Designing a nanobody against a glutaredoxin-like domain

The starting design is a nanobody set against a helical face of its target, a glutaredoxin-like domain from Pseudomonadota.

Target: MKPKLTVLSREYCHLCHEMIAALQQLQGRFSFEVEVVDVDRHPALEAKWGDKVPVLLDGEIEICHYHLNVEALDARLARMK

Starting nanobody: QVQLQESGGGLVQAGGSLRLSCAVSGSTFIFDLMGWYRQAPGKQREFVASILSSGSTIYRDSVKGRFTISRDNAKNTVYLQMNSLKPEDTAVYYCNAGRLDYRRARFLENYWGQGTQVTVSS

Here is the predicted structure of the unmutated complex.
């Protein structure tokens, strides 16, 4: 099964779009799936993460926020092999 | 109908340079991602470089510092400047352009060119 990662995002968020585009491109090089969650539709997530979006998560574990950290992503995916 | 046309490939000596171009026709849309992939004989196609509509760039580690991707949105064209070429860079280079669904992190539209051969001799 491929790992499923979560991007916490918002509408009209340029930094979010950059992270999502980078992740889409990396799916060809690394094996993972991405789910995008809009924090404005989930009050608990907005309260906890709203000031940090975009956030890349593996479950409850933060891989990075604001900018994609490819080294952190690679290290996290390697632990799941 | 959207078409991607690569140009600029050819034969070059190791250490040399080439510049690839890929022009998009059939649309004035500015794609979210444009980029280059390559496929050597007997290998799987691999990512080389991409550029977002914002100008942000992503590179394969093995080409960082040698290759530069750029785009001209007015011409709907993406370029790959390839310097310090090595025999390992020999491949068919494919242009790619895509429009993203940011809510689902997937392509709404995804187009590929036919490829241009790059051969680097020792």
């Amino acid at each position: 099964m491929k790992p499923k990662l979560t991007v916490l995002s918002r509408e009209y968020c340029h930094l979010c779009h950059e992270m999502i585009a980078a992740l889409q491109q990396l799916q060809g090089r690394f094996s993972f799936e991405v789910e995008v969650v809009d924090v404005d539709r989930h009050p608990a997530l907005e309260a906890k993460w709203g000031d940090k979006v975009p956030v890349l998560l593996d479950g409850e574990i933060e891989i990075c926020h604001y900018h994609l950290n490819v080294e952190a992503l690679d290290a996290r995916l390697a632990r799941m092999k | 109908q959207v078409q991607l046309q690569e140009s600029g490939g050819g034969l070059v000596q190791a250490g040399g340079s080439l510049r690839l171009s890929c022009a998009v026709s059939g649309s004035t849309f500015i794609f979210d991602l444009m980029g280059w992939y390559r496929q050597a004989p007997g290998k799987q196609r691999e990512f080389v470089a991409s550029i977002l509509s914002s100008g942000s760039t992503i590179y394969r580690d093995s080409v960082k510092g040698r290759f530069t991707i750029s785009r001209d949105n007015a011409k709907n064209t993406v370029y790959l400047q390839m310097n310090s070429l090595k025999p390992e860079d020999t491949a068919v280079y494919y242009c790619n352009a895509g429009r993203l669904d940011y809510r689902r992190a997937r392509f709404l539209e995804n187009y590929w060119g036919q490829g241009t051969q790059v051969t680097v001799s020792s």

Numbering runs sequentially along each chain rather than by an antibody scheme. All structures and binding outcomes here are computed, and none has been tested by experiment.

The nanobody's Leu33 (CDR1) and Leu52 (CDR2) lie against target Ala21, with Ile58 on target Ala22. From CDR2, Ser54 and Ser56 hydrogen-bond to target Glu18. In the framework, Tyr37 hydrogen-bonds to target Gln25, while Phe47 touches Gln25 and Arg29. CDR3 supplies the rest: Leu100 and Phe107 meet target Gln24, Tyr102 covers His17 and Ile20, Ala105 touches Val34 on a strand, and Arg103 forms a salt bridge with Glu11 in a loop.

Each step changes the nanobody and is compared with the parent sequence, the best design up to that point.

Step 1. Leu52Lys with Arg103Trp is expected to reduce affinity sharply. Leu52 lies against target Glu18 and Ala21, and Arg103 pairs with target Glu11; the variant cannot be placed reliably. Lysine brings charge to a partly nonpolar contact and tryptophan cannot form the salt bridge, so either could be responsible.

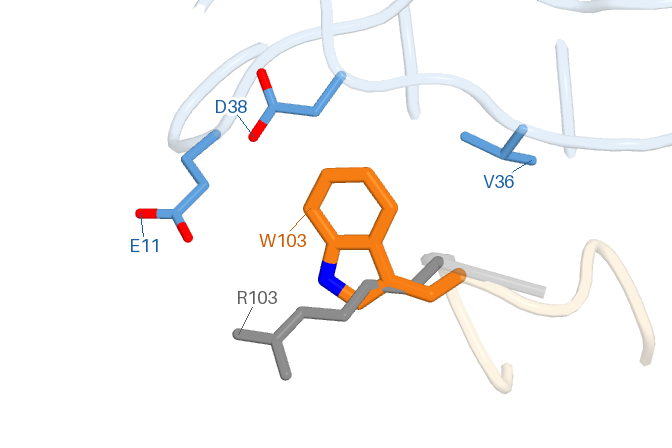
Arg103Trp near target Glu11, Val36 and Asp38, with the old side chain gray, the new one orange and target residues blue. Dashes in these pictures mark polar contacts in a single prediction; the discussion ignores those that don't recur across predictions.

Step 2. With Leu33Glu and Ala105Leu, computed binding goes down steeply. The original residues touch target Ala21 and Val34, respectively, and the variant has no dependable binding position. A carboxylate may suit alanine's methyl group poorly, or leucine may crowd the strand; the pairing leaves this unresolved.

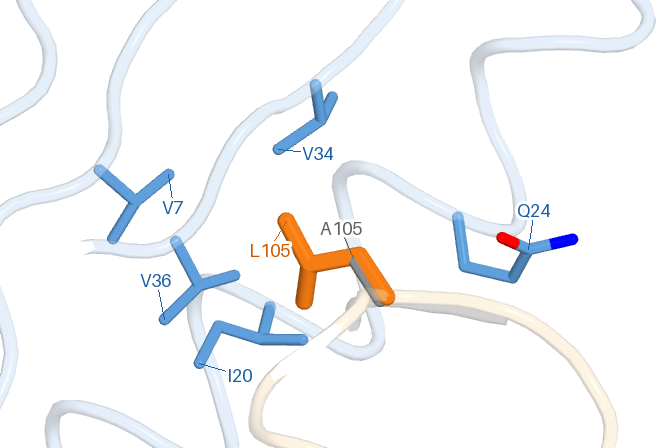
Ala105Leu laid onto the parent's pose, near target Ile20, Gln24, Val34 and Val36.

Step 3. Tyr102His is predicted to impair binding severely. Tyrosine's ring rests on target His17 and Ile20, whereas the histidine variant finds no clear placement. A smaller, more polar ring probably covers this patch less well.

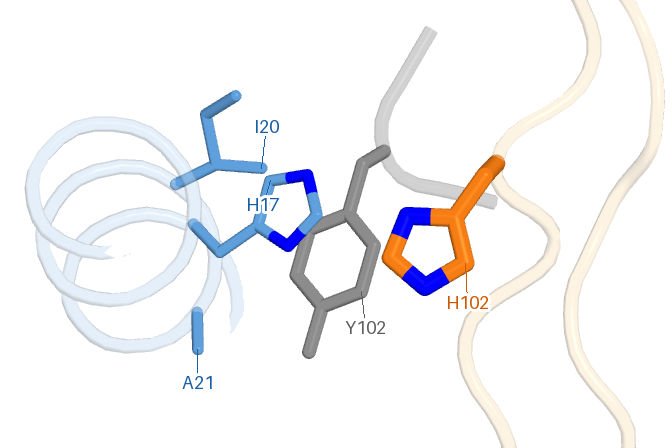
Tyr102His laid onto the parent's pose, beside target His17, Ile20 and Ala21.

Step 4. Leu33Ser brings a large drop in computed binding. Leucine offers target Ala21 a nonpolar partner, and with serine the complex becomes uncertain. Since this change stands alone, it suggests that position 33 needs hydrophobic bulk to reach the helix.

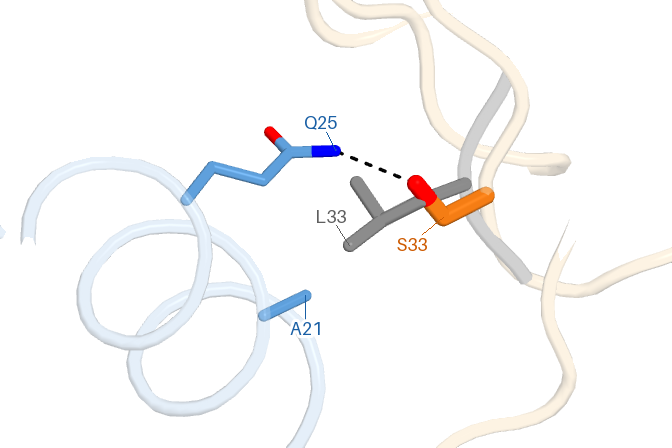
Leu33Ser beside target Ala21 and Gln25.

Step 5. Tyr102Leu is expected to reduce affinity greatly. No reliable arrangement replaces tyrosine's contact with target His17 and Ile20. Leucine is hydrophobic but shorter and branched, so taken with histidine, it suggests that neither nonpolar character nor a ring alone is enough.

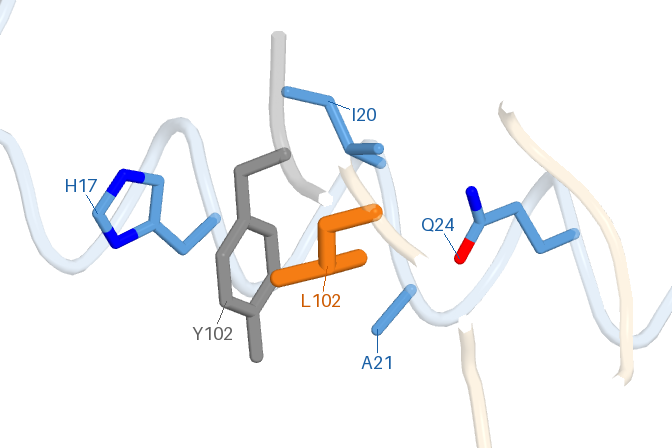
Tyr102Leu among target His17, Ile20, Ala21 and Gln24.

Step 6. For Ser54Asp, computed binding goes far down. Serine hydrogen-bonds to target Glu18, while the aspartate variant lacks a settled position. Replacing a hydrogen-bond donor with a negative charge beside another carboxylate plausibly turns attraction into repulsion.

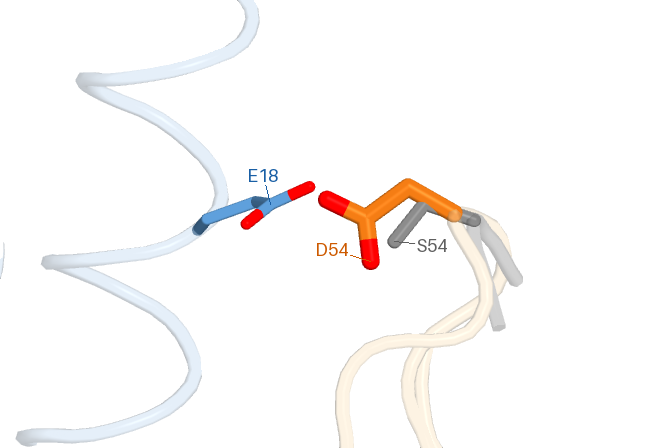
Ser54Asp laid onto the parent's pose, next to target Glu18.

Step 7. Together, Tyr102Phe and Leu108Glu are predicted to impair binding heavily. Phenylalanine retains the ring that meets target His17 and Ile20, yet the variant's placement is unreliable. The missing hydroxyl may matter. So may the new charge at 108, which could disturb CDR3 even though Leu108 makes no lasting target contact.

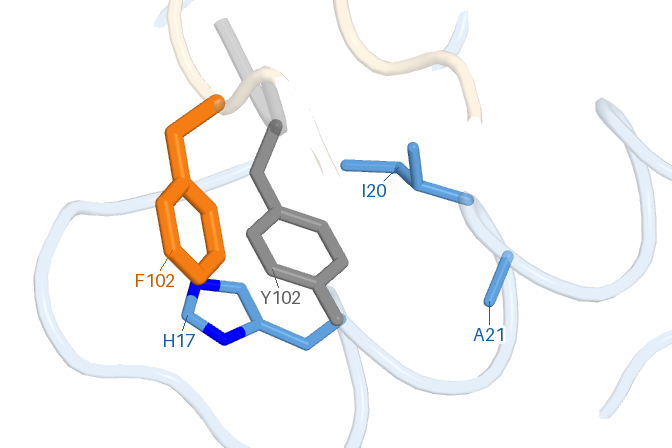
Tyr102Phe laid onto the parent's pose, by target His17, Ile20 and Ala21.

Step 8. Combining Leu33Ser and Tyr102Ser is expected to reduce affinity drastically. Both large side chains, facing target Ala21 and the His17–Ile20 patch, shrink, and no convincing complex emerges. Leu33Ser alone already causes a large predicted loss, so this says little about serine at 102.

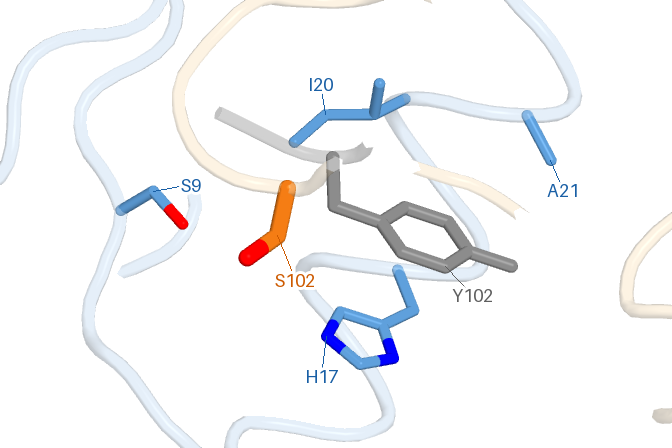
Tyr102Ser with target Ser9, His17, Ile20 and Ala21.

Step 9. Computed binding goes down with Leu52Met and Tyr102Asp. The parent's contacts with target Glu18 and Ala21, and with His17 and Ile20, give way to an uncertain arrangement. Aspartate seems a poor partner for isoleucine, but the contribution of the more flexible methionine cannot be separated.

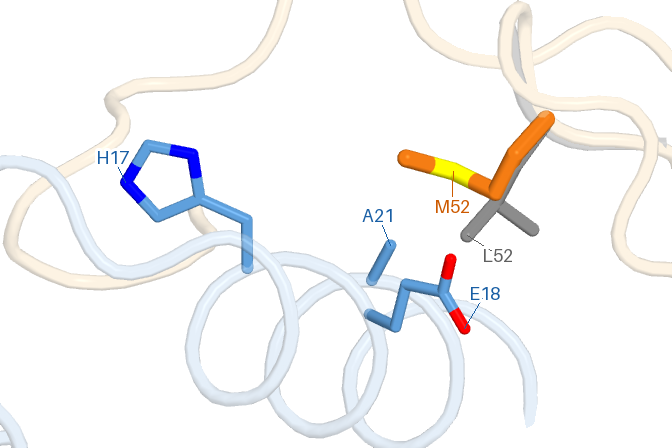
Leu52Met laid onto the parent's pose, near target His17, Glu18 and Ala21.

Step 10. Leu52Phe is predicted to impair binding markedly. Leucine fits against target Glu18 and Ala21, but with phenylalanine the nanobody has no well-defined position. Both residues are hydrophobic, which suggests that this site selects for leucine's size and shape.

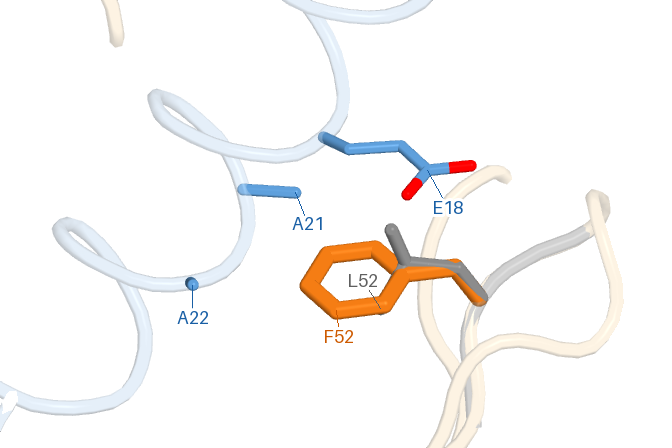
Leu52Phe laid onto the parent's pose, facing target Glu18, Ala21 and Ala22.

Step 11. Leu100Arg is expected to reduce affinity. Leucine touches target Ala21 and Gln24, and the arginine variant cannot be positioned with confidence. Neither target residue offers a countercharge, so burying arginine here is probably costly. The starting design is still the parent sequence.

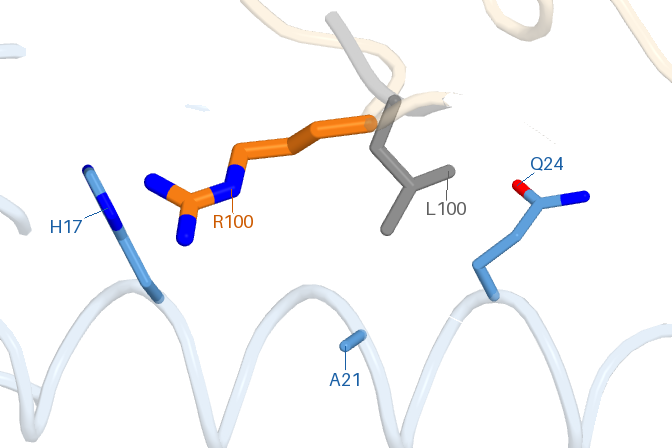
Leu100Arg laid onto the parent's pose, near target His17, Ala21 and Gln24.

Step 12. Thr57Pro with Leu100Met is predicted to improve binding. Methionine keeps leucine's contact with target Gln24 but loses that with Ala21, while position 57 has no persistent target contact before or after. Methionine, uncharged unlike arginine, may adapt well to the helix, or proline may stiffen CDR2. Neither is tested alone, and both enter the parent sequence.

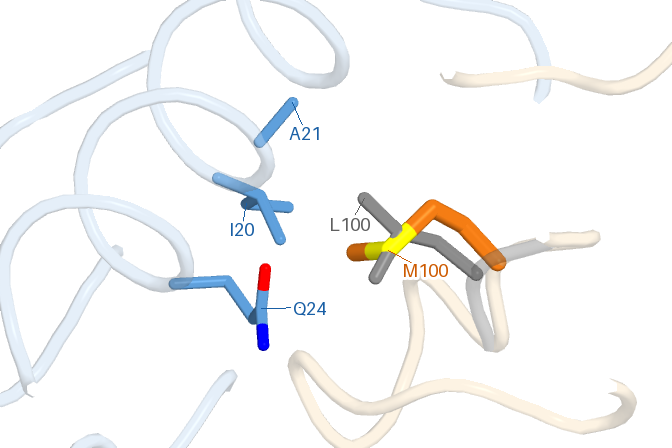
Leu100Met beside target Ile20, Ala21 and Gln24.

Step 13. Ser56Tyr is expected to enhance affinity greatly. Serine touches target Glu18 and hydrogen-bonds to it; tyrosine gives up the bond but stays against that residue. Its broad ring probably covers more of glutamate's nonpolar stem, outweighing an exposed hydrogen bond for which water competes. Tyr56 joins the parent sequence.

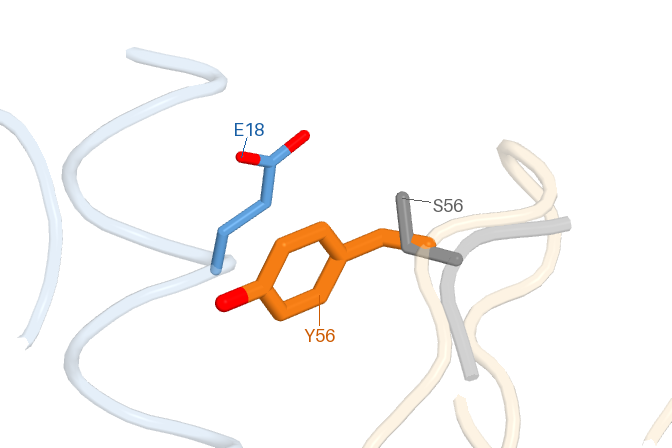
Ser56Tyr next to target Glu18.

Step 14. Arg106Thr leaves computed binding about the same. Arginine only grazes target Gln24, and threonine makes no regular contact, while the nanobody's Met100 gains a contact with target Ala21. Position 106 appears peripheral, and the parent sequence keeps its arginine.

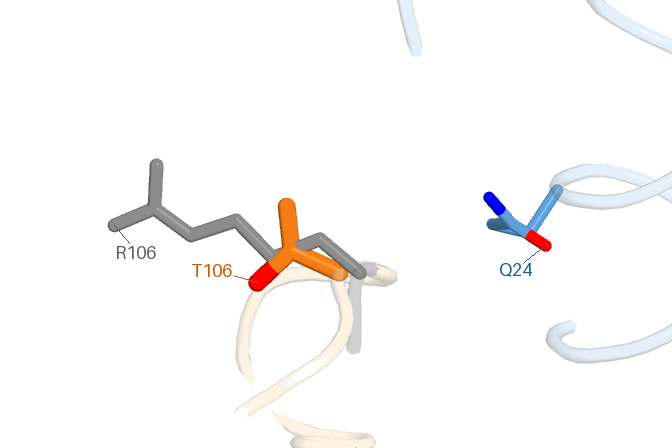
Arg106Thr near target Gln24.

Step 15. Ser50Phe sends computed binding far down. In the current parent, Ser50 hydrogen-bonds to target Gln25; with phenylalanine, no trustworthy placement remains. The ring cannot make that bond and probably crowds the glutamine, so the change is discarded.

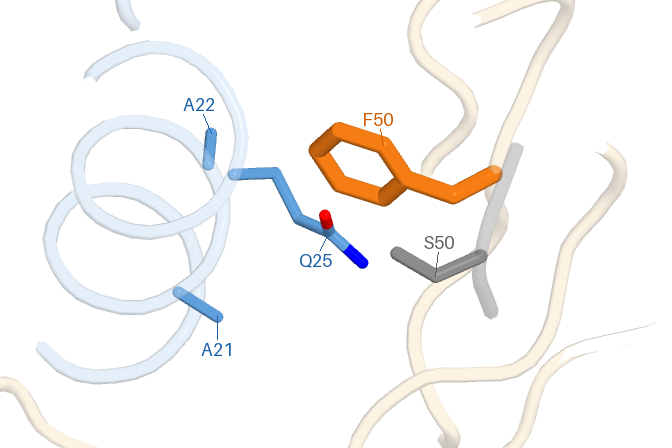
Ser50Phe facing target Ala21, Ala22 and Gln25.

Step 16. Asn110Arg is predicted to improve binding. Asparagine has no consistent target contact, and the longer arginine just brushes target Gln25. So faint a contact does not explain the gain well. The change is kept.

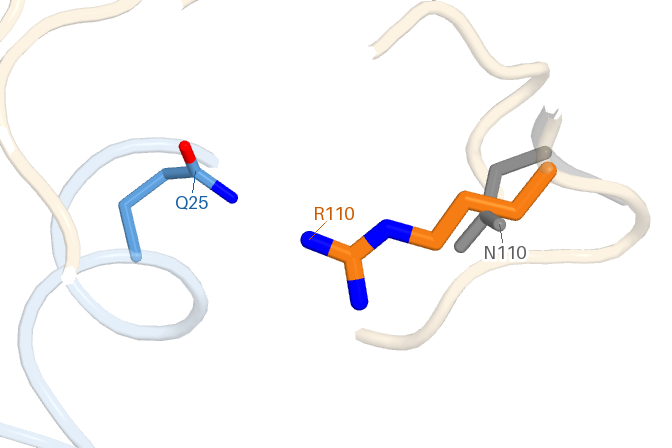
Asn110Arg near target Gln25.

The best design carries Ser56Tyr, Thr57Pro, Leu100Met and Asn110Arg. Its interface is confidently modelled, and it is predicted to bind far better than the start.

Final nanobody: QVQLQESGGGLVQAGGSLRLSCAVSGSTFIFDLMGWYRQAPGKQREFVASILSSGYPIYRDSVKGRFTISRDNAKNTVYLQMNSLKPEDTAVYYCNAGRMDYRRARFLERYWGQGTQVTVSS

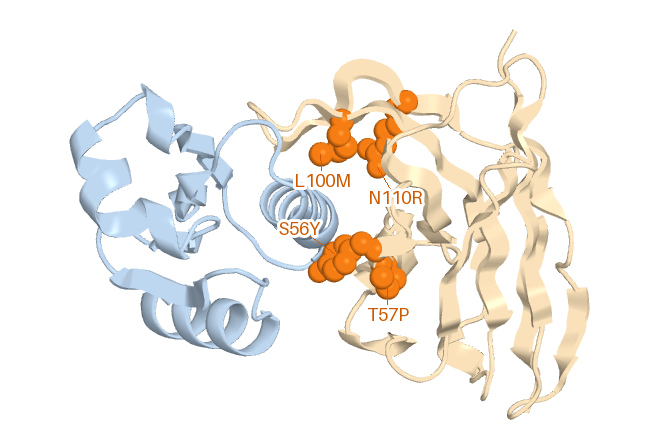
The whole final complex, with the target pale blue, the nanobody pale orange and side chains that differ from the start as orange spheres.

The predictions favor close coverage of the target helix from His17 to Gln25. Around target Ala21 and Ala22, that means keeping the nanobody's aliphatic Leu52 and Ile58. Target Gln25 takes hydrogen bonds from Tyr37 and the small Ser50, flanked by Phe47 and Leu33, which now rests on that glutamine. Tyrosine is favored at 102, over target His17 and Ile20, and at 56, against target Glu18, where it gives the largest predicted gain. Target Gln24 is met by the hydrophobic Met100 and Phe107, though methionine's benefit is known only alongside Pro57.

At the edges, the modelled complex retains Arg103 against target Glu11 and Ala105 against target Val34, neither tested alone, and has Arg60 against target Arg29. Arginine is favored at 110, while 106 tolerates threonine. The predictions argue against an acid at 54 beside target Glu18, arginine at 100, serine at 33, bulky rings at 50 or 52, and histidine or leucine in place of Tyr102.